# Fitting a helical minibinder against a helix and a strand edge

An exposed β-strand edge next to a helix poses a mixed chemical problem. The strand offers backbone groups that need well-aimed hydrogen-bond partners, while the helix offers small nonpolar patches among charged side chains. A binder has to cover those patches without stranding polar groups away from water. The site studied here, on a DUF302 domain-containing protein from Oceanithermus, was of this kind.

Target sequence: MAAFRKNIQGRFEDVETELVRRLAQRGFGVLSRIAFHEVLQQKIGKKIEPYVRLGVCNPGLAYEALEAERGVGAVLPCAVALRELPEGAVEVAFLRPEEAFVLATGERNPTLERLAQTVEAALREVVDELEVA

Starting minibinder, 87 residues: SERARMKMVRDNAREFLSVLSKLKDGPLSLGESNALAIAFINLGAYLNDKDFEELKAIMRKFKKTGKLKEFREFGRAKLKEAEDAVN

A model of the two together, with the target as the first chain:
Amino acid sequence: MAAFRKNIQGRFEDVETELVRRLAQRGFGVLSRIAFHEVLQQKIGKKIEPYVRLGVCNPGLAYEALEAERGVGAVLPCAVALRELPEGAVEVAFLRPEEAFVLATGERNPTLERLAQTVEAALREVVDELEVA
Amino acid sequence: SERARMKMVRDNAREFLSVLSKLKDGPLSLGESNALAIAFINLGAYLNDKDFEELKAIMRKFKKTGKLKEFREFGRAKLKEAEDAVN
Repeated sequence: MAAFRKNIQGRFEDVETELVRRLAQRGFGVLSRIAFHEVLQQKIGKKIEPYVRLGVCNPGLAYEALEAERGVGAVLPCAVALRELPEGAVEVAFLRPEEAFVLATGERNPTLERLAQTVEAALREVVDELEVA
Repeated sequence: SERARMKMVRDNAREFLSVLSKLKDGPLSLGESNALAIAFINLGAYLNDKDFEELKAIMRKFKKTGKLKEFREFGRAKLKEAEDAVN
């Protein structure tokens, strides 16, 4: 599958804030946040579980990616989704950056490939740290 | 480093206060609530554990009362502390 997923034990708010704190240690900030459950309740009165999509960005890596191929902007910033699950768990998911960059550009680019591997390693390390914590 | 962390606290506290300056007490619009959430998360990412627990407690109080005073006081205190540490 093109997406990475892990279930993390913890309260939704705690998992989200710990995810963001660990991403910050690696130079990633949050540029966008969509709370699907809030949007659906507000716009159409429908309820779902807490479900948030974060756009996360390391500005230096993003600059390098855009200089290598402007078309990657279609899949930036990297998205991390958090969804509340039953019994005190949170699903953390992201589309693998290597897959996203190839889909956005249509061709192999060694610079984008290296950058995607760097981003994915950071995301996986953060999620692994959350799982152990 | 501690100095690097305090530079990030400074910058994110400035952004946090900027977002707060556009808000009024009471219910927030969806867009306002989202802006506050982003500013809260980005500032919190660089705080020590004690300060982050305090910030979370202020958020819980805000959700019950709609009052922004404690957020503003906290943001001003962290900005001053960070500016003193960096300068």

All structures and changes in binding described here came from a computational model's assessment of each variant, and none was measured.

In the starting design, the binder's second helix ran across the site. Binder L30 lay against target E38, V39 and Q42. Binder N34 and N42 hydrogen-bonded to the strand backbone at target R33 and V30 respectively, with binder A37 and I38 packed between them. Binder I41, A45 and Y46 met the target helix bearing E16, V20, R21 and A24. From the binder's third helix, D49 and F52 also reached target R21.

Each design was made from, and compared with, the best one so far, called the reference.

## The strand backbone

If N42M were made in the starting design, binding would be expected to suffer. Binder N42 had rested on target V30 and hydrogen-bonded to its backbone, a bond that methionine's side chain cannot replace. That loss was a plausible cause, although the variant could not be placed on the target reliably enough to inspect its contacts.

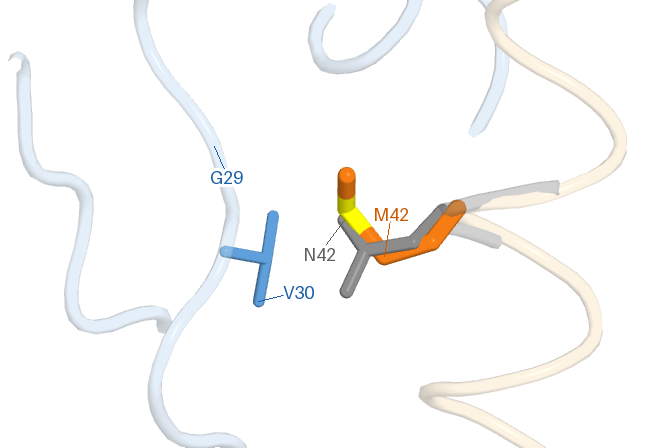
N42M beside target G29 and V30, with the old side chain in gray, the new one in orange and target residues in blue. Each close-up shows one of several predicted models, with close polar atoms joined by dashes; the text follows the consensus of the predictions, so the two can differ.

For this binder, N34Q with N48S was predicted to be neutral. Glutamine carries the same amide as asparagine on a longer arm, and it kept the bond to the backbone of target R33. In the binder's loop, S48 gave up only a glancing contact with target R21. The starting design remained the reference.

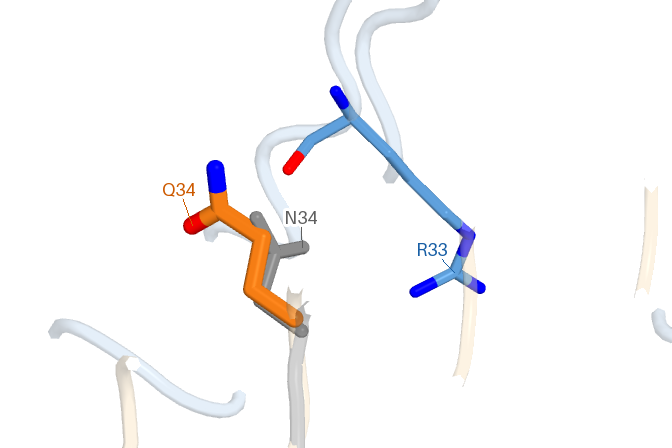
N34Q beside target R33.

## The helix face and the neighboring strand

The predicted verdict on I41L was a large improvement in binding. Binder I41 had packed against target E16 and V20. Leucine kept both and added target T17, while binder I38 gained contact with target V30. Since the two side chains are isomers, shape was the likely reason: leucine branches farther from the backbone and may have filled this patch better. This design became the reference.

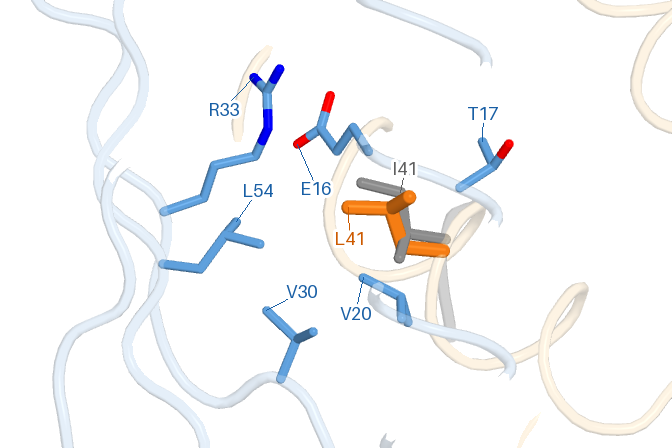
I41L among target E16, T17, V20, V30, R33 and L54.

The computed effect of D49L with K63L was neutral. Binder L49 only grazed target R21, where aspartate had formed a salt bridge, and L63 lost lysine's faint contact with target E13. Binder A45 also slipped off target V20. The salt bridge seemed dispensable in this pairing, perhaps because water competes well for exposed charges. Neither change was kept.

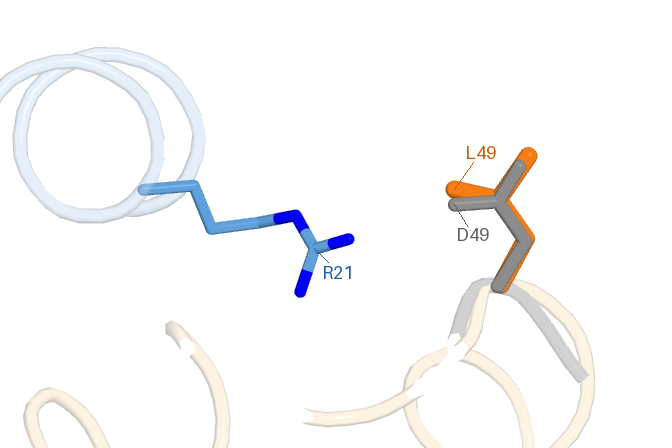
D49L beside target R21.

The I38F variant was modelled as a far worse binder than the reference. Isoleucine had lain against target V30, S32 and R33, whereas the ring lay against V30, L31 and S32. Binder N34 gained a hydrogen bond to target R33, but binder N42 lost both its bond and its packing at target V30, and binder A45 left target V20. The bulky ring probably pushed the helix out of position.

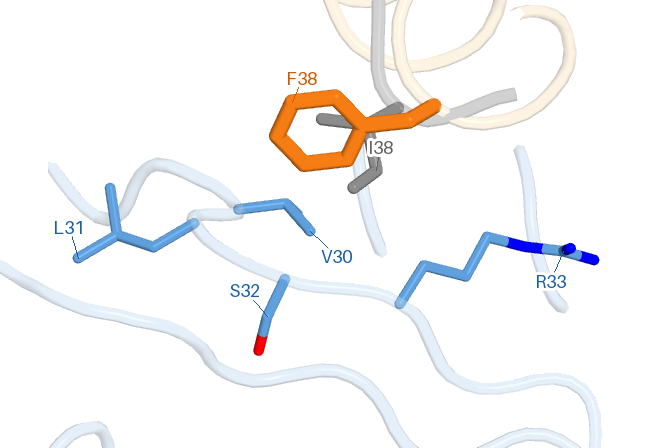
I38F against target V30, L31, S32 and R33.

If A37H were made, binding would be expected to improve. Both alanine and histidine packed against target R33, so the contacts alone did not explain the gain, though the larger ring may have covered more of the arginine. The change joined I41L in the reference.

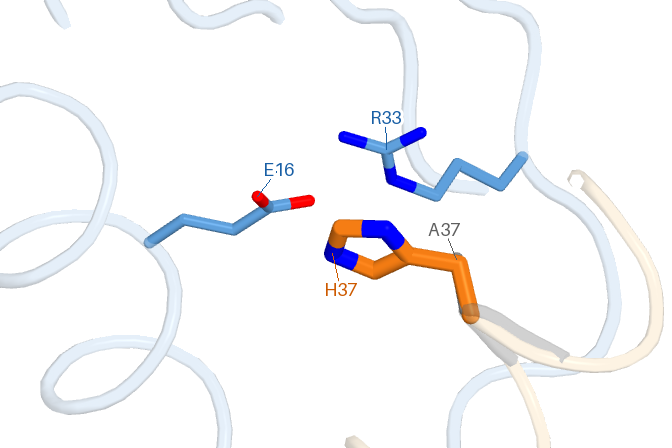
A37H near target E16 and R33.

For this binder, I38M was predicted to hinder binding. Methionine kept target S32 and R33 but traded V30 for L31, and a new hydrogen bond from binder H37 to target E16 did not rescue the design. Like phenylalanine, methionine lacks a branch at the β-carbon and reached toward target L31, which suggested that a compact side chain fitted better. Isoleucine stayed.

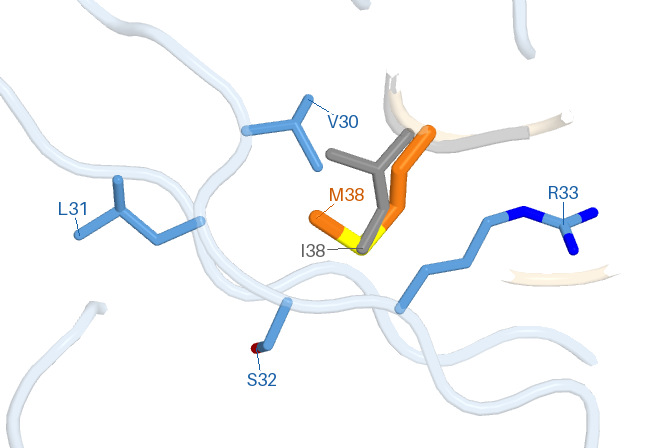
I38M against target V30, L31, S32 and R33.

## Around target R21

For N48R with F52H, the computed verdict was improved binding. Binder H52 preserved phenylalanine's packing against target T17 and R21 and added a hydrogen bond to R21, while R48 made no lasting contact. Binder K56 settled against target T17, binder G44 lost its backbone bond to target R21, and binder R60 came near the like-charged target R11. Histidine's mix of packing and polarity was an attractive explanation, but neither change was tested alone. Both entered the reference.

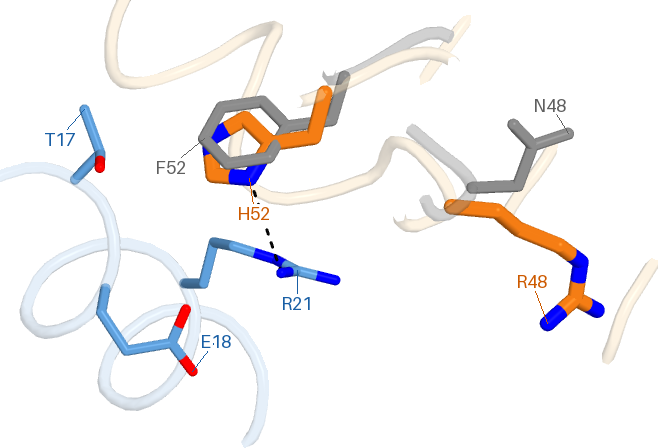
F52H and N48R with target T17, E18 and R21.

The predicted effect of A45Y on binding was severely detrimental. The methyl group of binder A45 had nestled against target V20 and R21, and with tyrosine no dependable arrangement of the complex emerged. The helices probably approached too closely here to admit a ring, and alanine was retained.

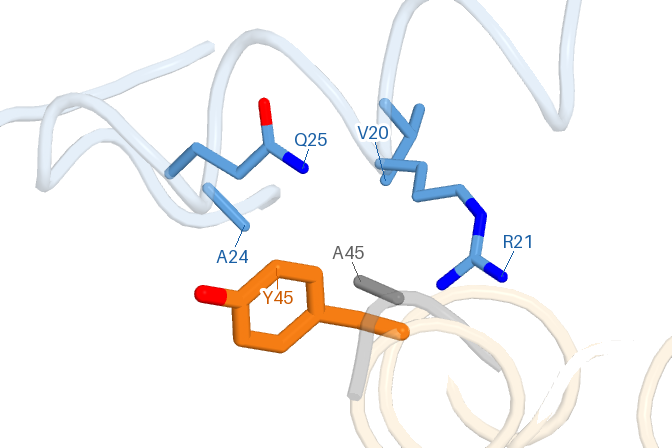
A45Y with target V20, R21, A24 and Q25.

## Along the strand to target V39

The N42A variant looked, in the prediction, like a worse binder than the reference. Alanine neither bonded to nor packed against target V30. Binder I38 lost that residue too, and binder A45 lost target V20. With both a long and a short nonpolar replacement faring worse, the amide's backbone bond seemed to help seat its neighbors.

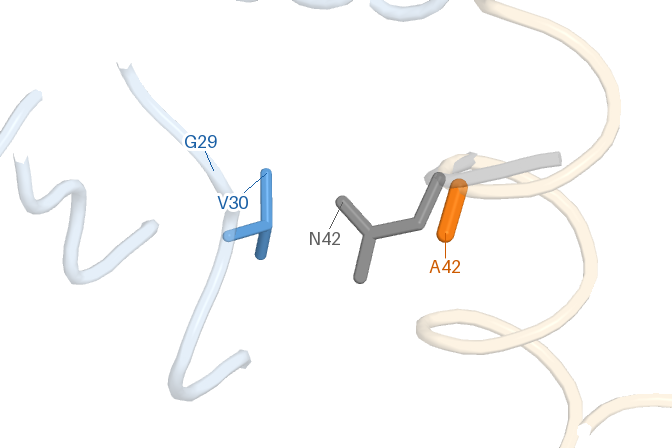
N42A beside target G29 and V30.

If I38T were made, predicted binding would be essentially untouched. Threonine held on to target V30 while giving up S32 and R33. It is β-branched like isoleucine, so compact shape appeared to matter more here than the extent of packing. The reference kept I38.

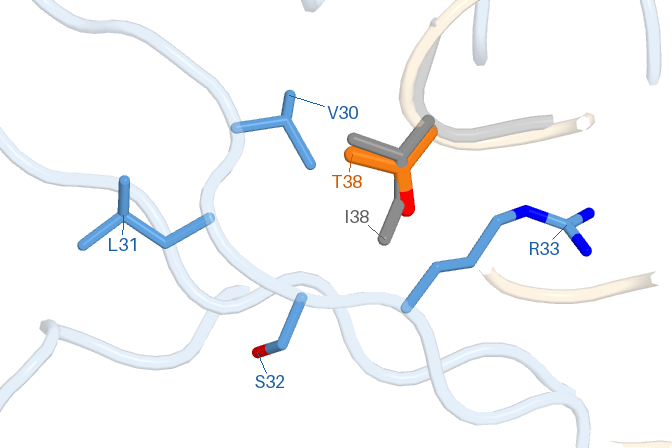
I38T with target V30, L31, S32 and R33.

For this binder, L30I with N34Q made no real difference to computed binding. Binder I30 stayed on target V39 and Q42 but left E38, and binder Q34 again bonded to the backbone of target R33. Binder K56 also picked up target E13. Both changes conserved their position's chemistry, and neither was carried forward.

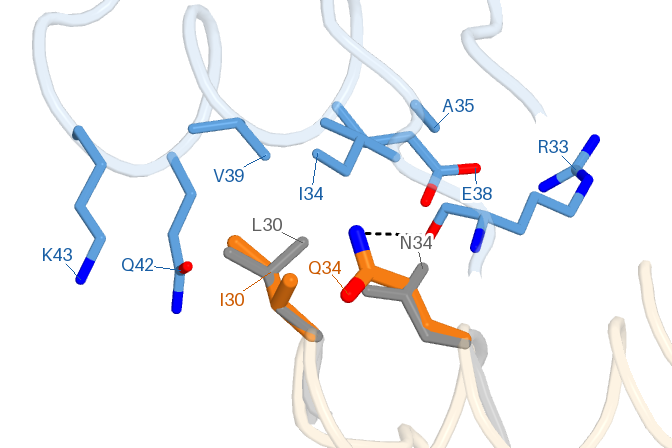
L30I and N34Q with target R33, I34, A35, E38, V39, Q42 and K43.

## The center of the interface and its surroundings

The modelled verdict on L41N with D49Y was much weaker binding. Binder N41 hydrogen-bonded to target E16 and still touched V20, but lost leucine's packing against E16 and T17. Binder Y49 gave up the salt bridge to target R21, and binder H52 lost its bond to that arginine. Because losing the bridge had been tolerated earlier, position 41 was the likelier culprit, though this design could not separate the two.

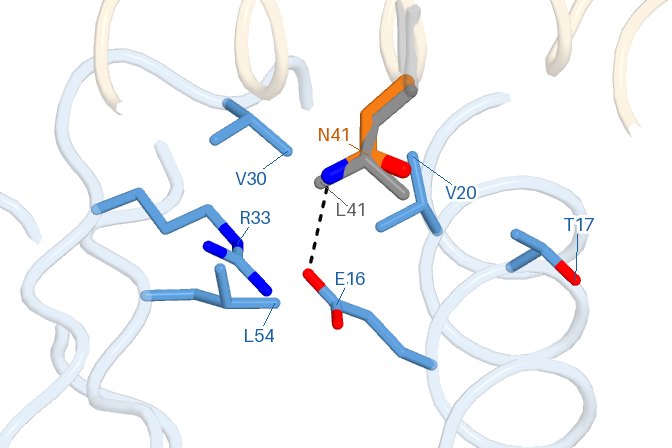
L41N among target E16, T17, V20, V30, R33 and L54.

The effect of R14K on predicted binding was neutral. This position lay on the binder's first helix, where neither arginine nor lysine engaged the target steadily, and the positive charge was conserved. The reference was unchanged.

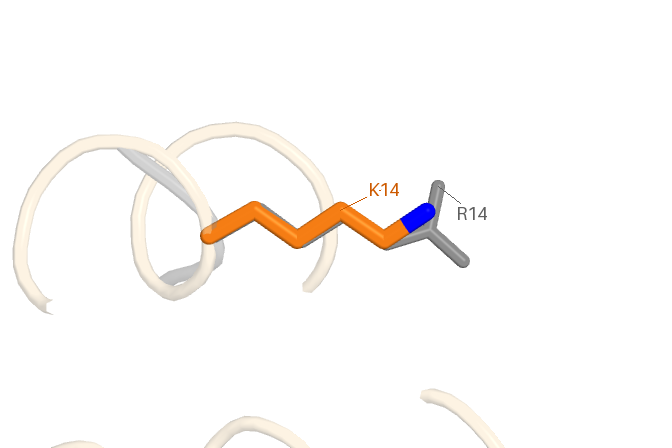
R14K, with no target residue near enough to be drawn.

The variant carrying N34Y and G44E was computed to be a far worse binder than the reference. Binder Y34 packed against target I34 in place of the backbone bond to target R33. Binder E44 pressed against target T17 and R21, where glycine had only brushed R21. The lost bond, crowding at position 44, or both could have been responsible.

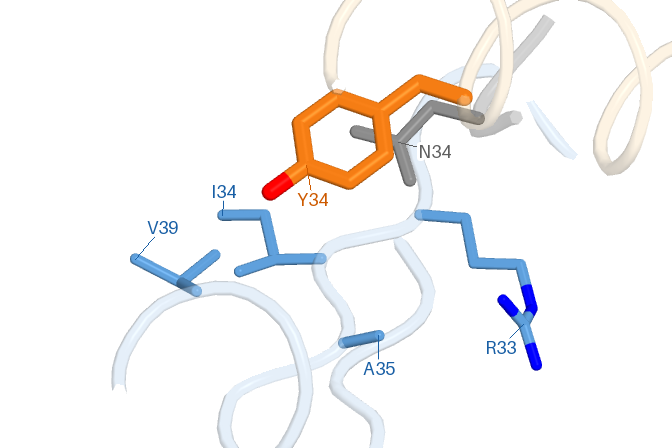
N34Y with target R33, I34, A35 and V39.

If L41Q were made, binding would be expected to fall sharply. Like asparagine before it, glutamine hydrogen-bonded to target E16 and touched V20 without packing against T17. Binder F40 lost its contact with target T17 as well. This change isolated position 41 and suggested that a new hydrogen bond could not repay the loss of well-fitted nonpolar surface.

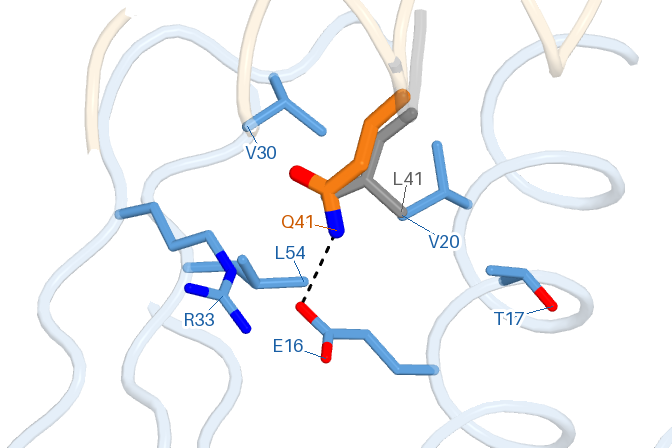
L41Q among target E16, T17, V20, V30, R33 and L54.

## The two ends of the binder's second helix

For this binder, G44Y hindered modelled binding. Tyrosine packed against target T17, but target R21 lost its packing with binder A45, its salt bridge with binder D49 and its hydrogen bond with binder H52. Glycine, which was retained, probably served by leaving room for the arginine to reach these partners.

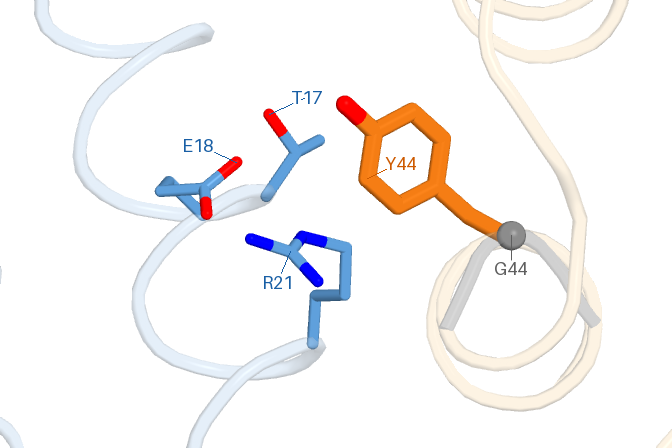
G44Y with target T17, E18 and R21.

The predicted verdict on L30F with S33E was worsened binding. Binder F30 touched target E38, V39 and Q42 just as leucine had. Binder E33, however, put a negative charge close to target E38, which serine had scarcely reached. Repulsion was a reasonable inference, although a poorer fit of the ring could not be excluded. Neither change was adopted.

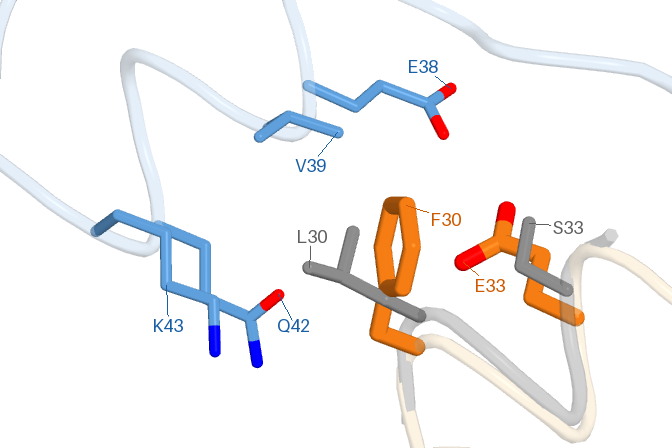
L30F and S33E with target E38, V39, Q42 and K43.

## The whole interface

The best design overall carried A37H, I41L, N48R and F52H. It was predicted to bind far better than the start, and its interface was modelled with confidence.

Final sequence: SERARMKMVRDNAREFLSVLSKLKDGPLSLGESNALHIAFLNLGAYLRDKDHEELKAIMRKFKKTGKLKEFREFGRAKLKEAEDAVN

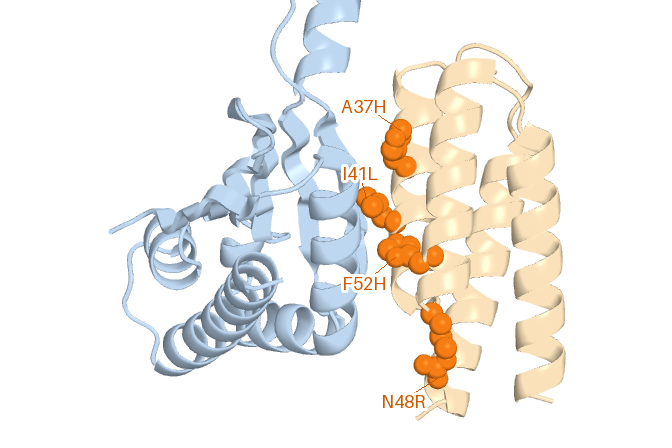
The final complex, with the target in pale blue, the binder in pale orange and the side chains that differ from the start as orange spheres.

The predictions favored a nonpolar center flanked by hydrogen bonds to the strand backbone. Binder position 41 did best with leucine against target E16, T17 and V20. Position 42 favored asparagine for the backbone of target V30, and position 34 accepted either asparagine or glutamine for that of target R33. Between them, the binder favored histidine over alanine at 37 and a compact, β-branched residue at 38. Leucine or isoleucine served at binder position 30.

Around target R21, the predictions favored keeping binder G44 and A45 small, along with H52, whose benefit was seen only together with R48. The salt bridge from binder D49 appeared to matter less. The choices to avoid in the binder were polar amides at 41, loss of the amide at 42, long or aromatic side chains at 38, bulk at 44 or 45 and, less certainly, an aromatic ring at 34 or an acid facing target E38.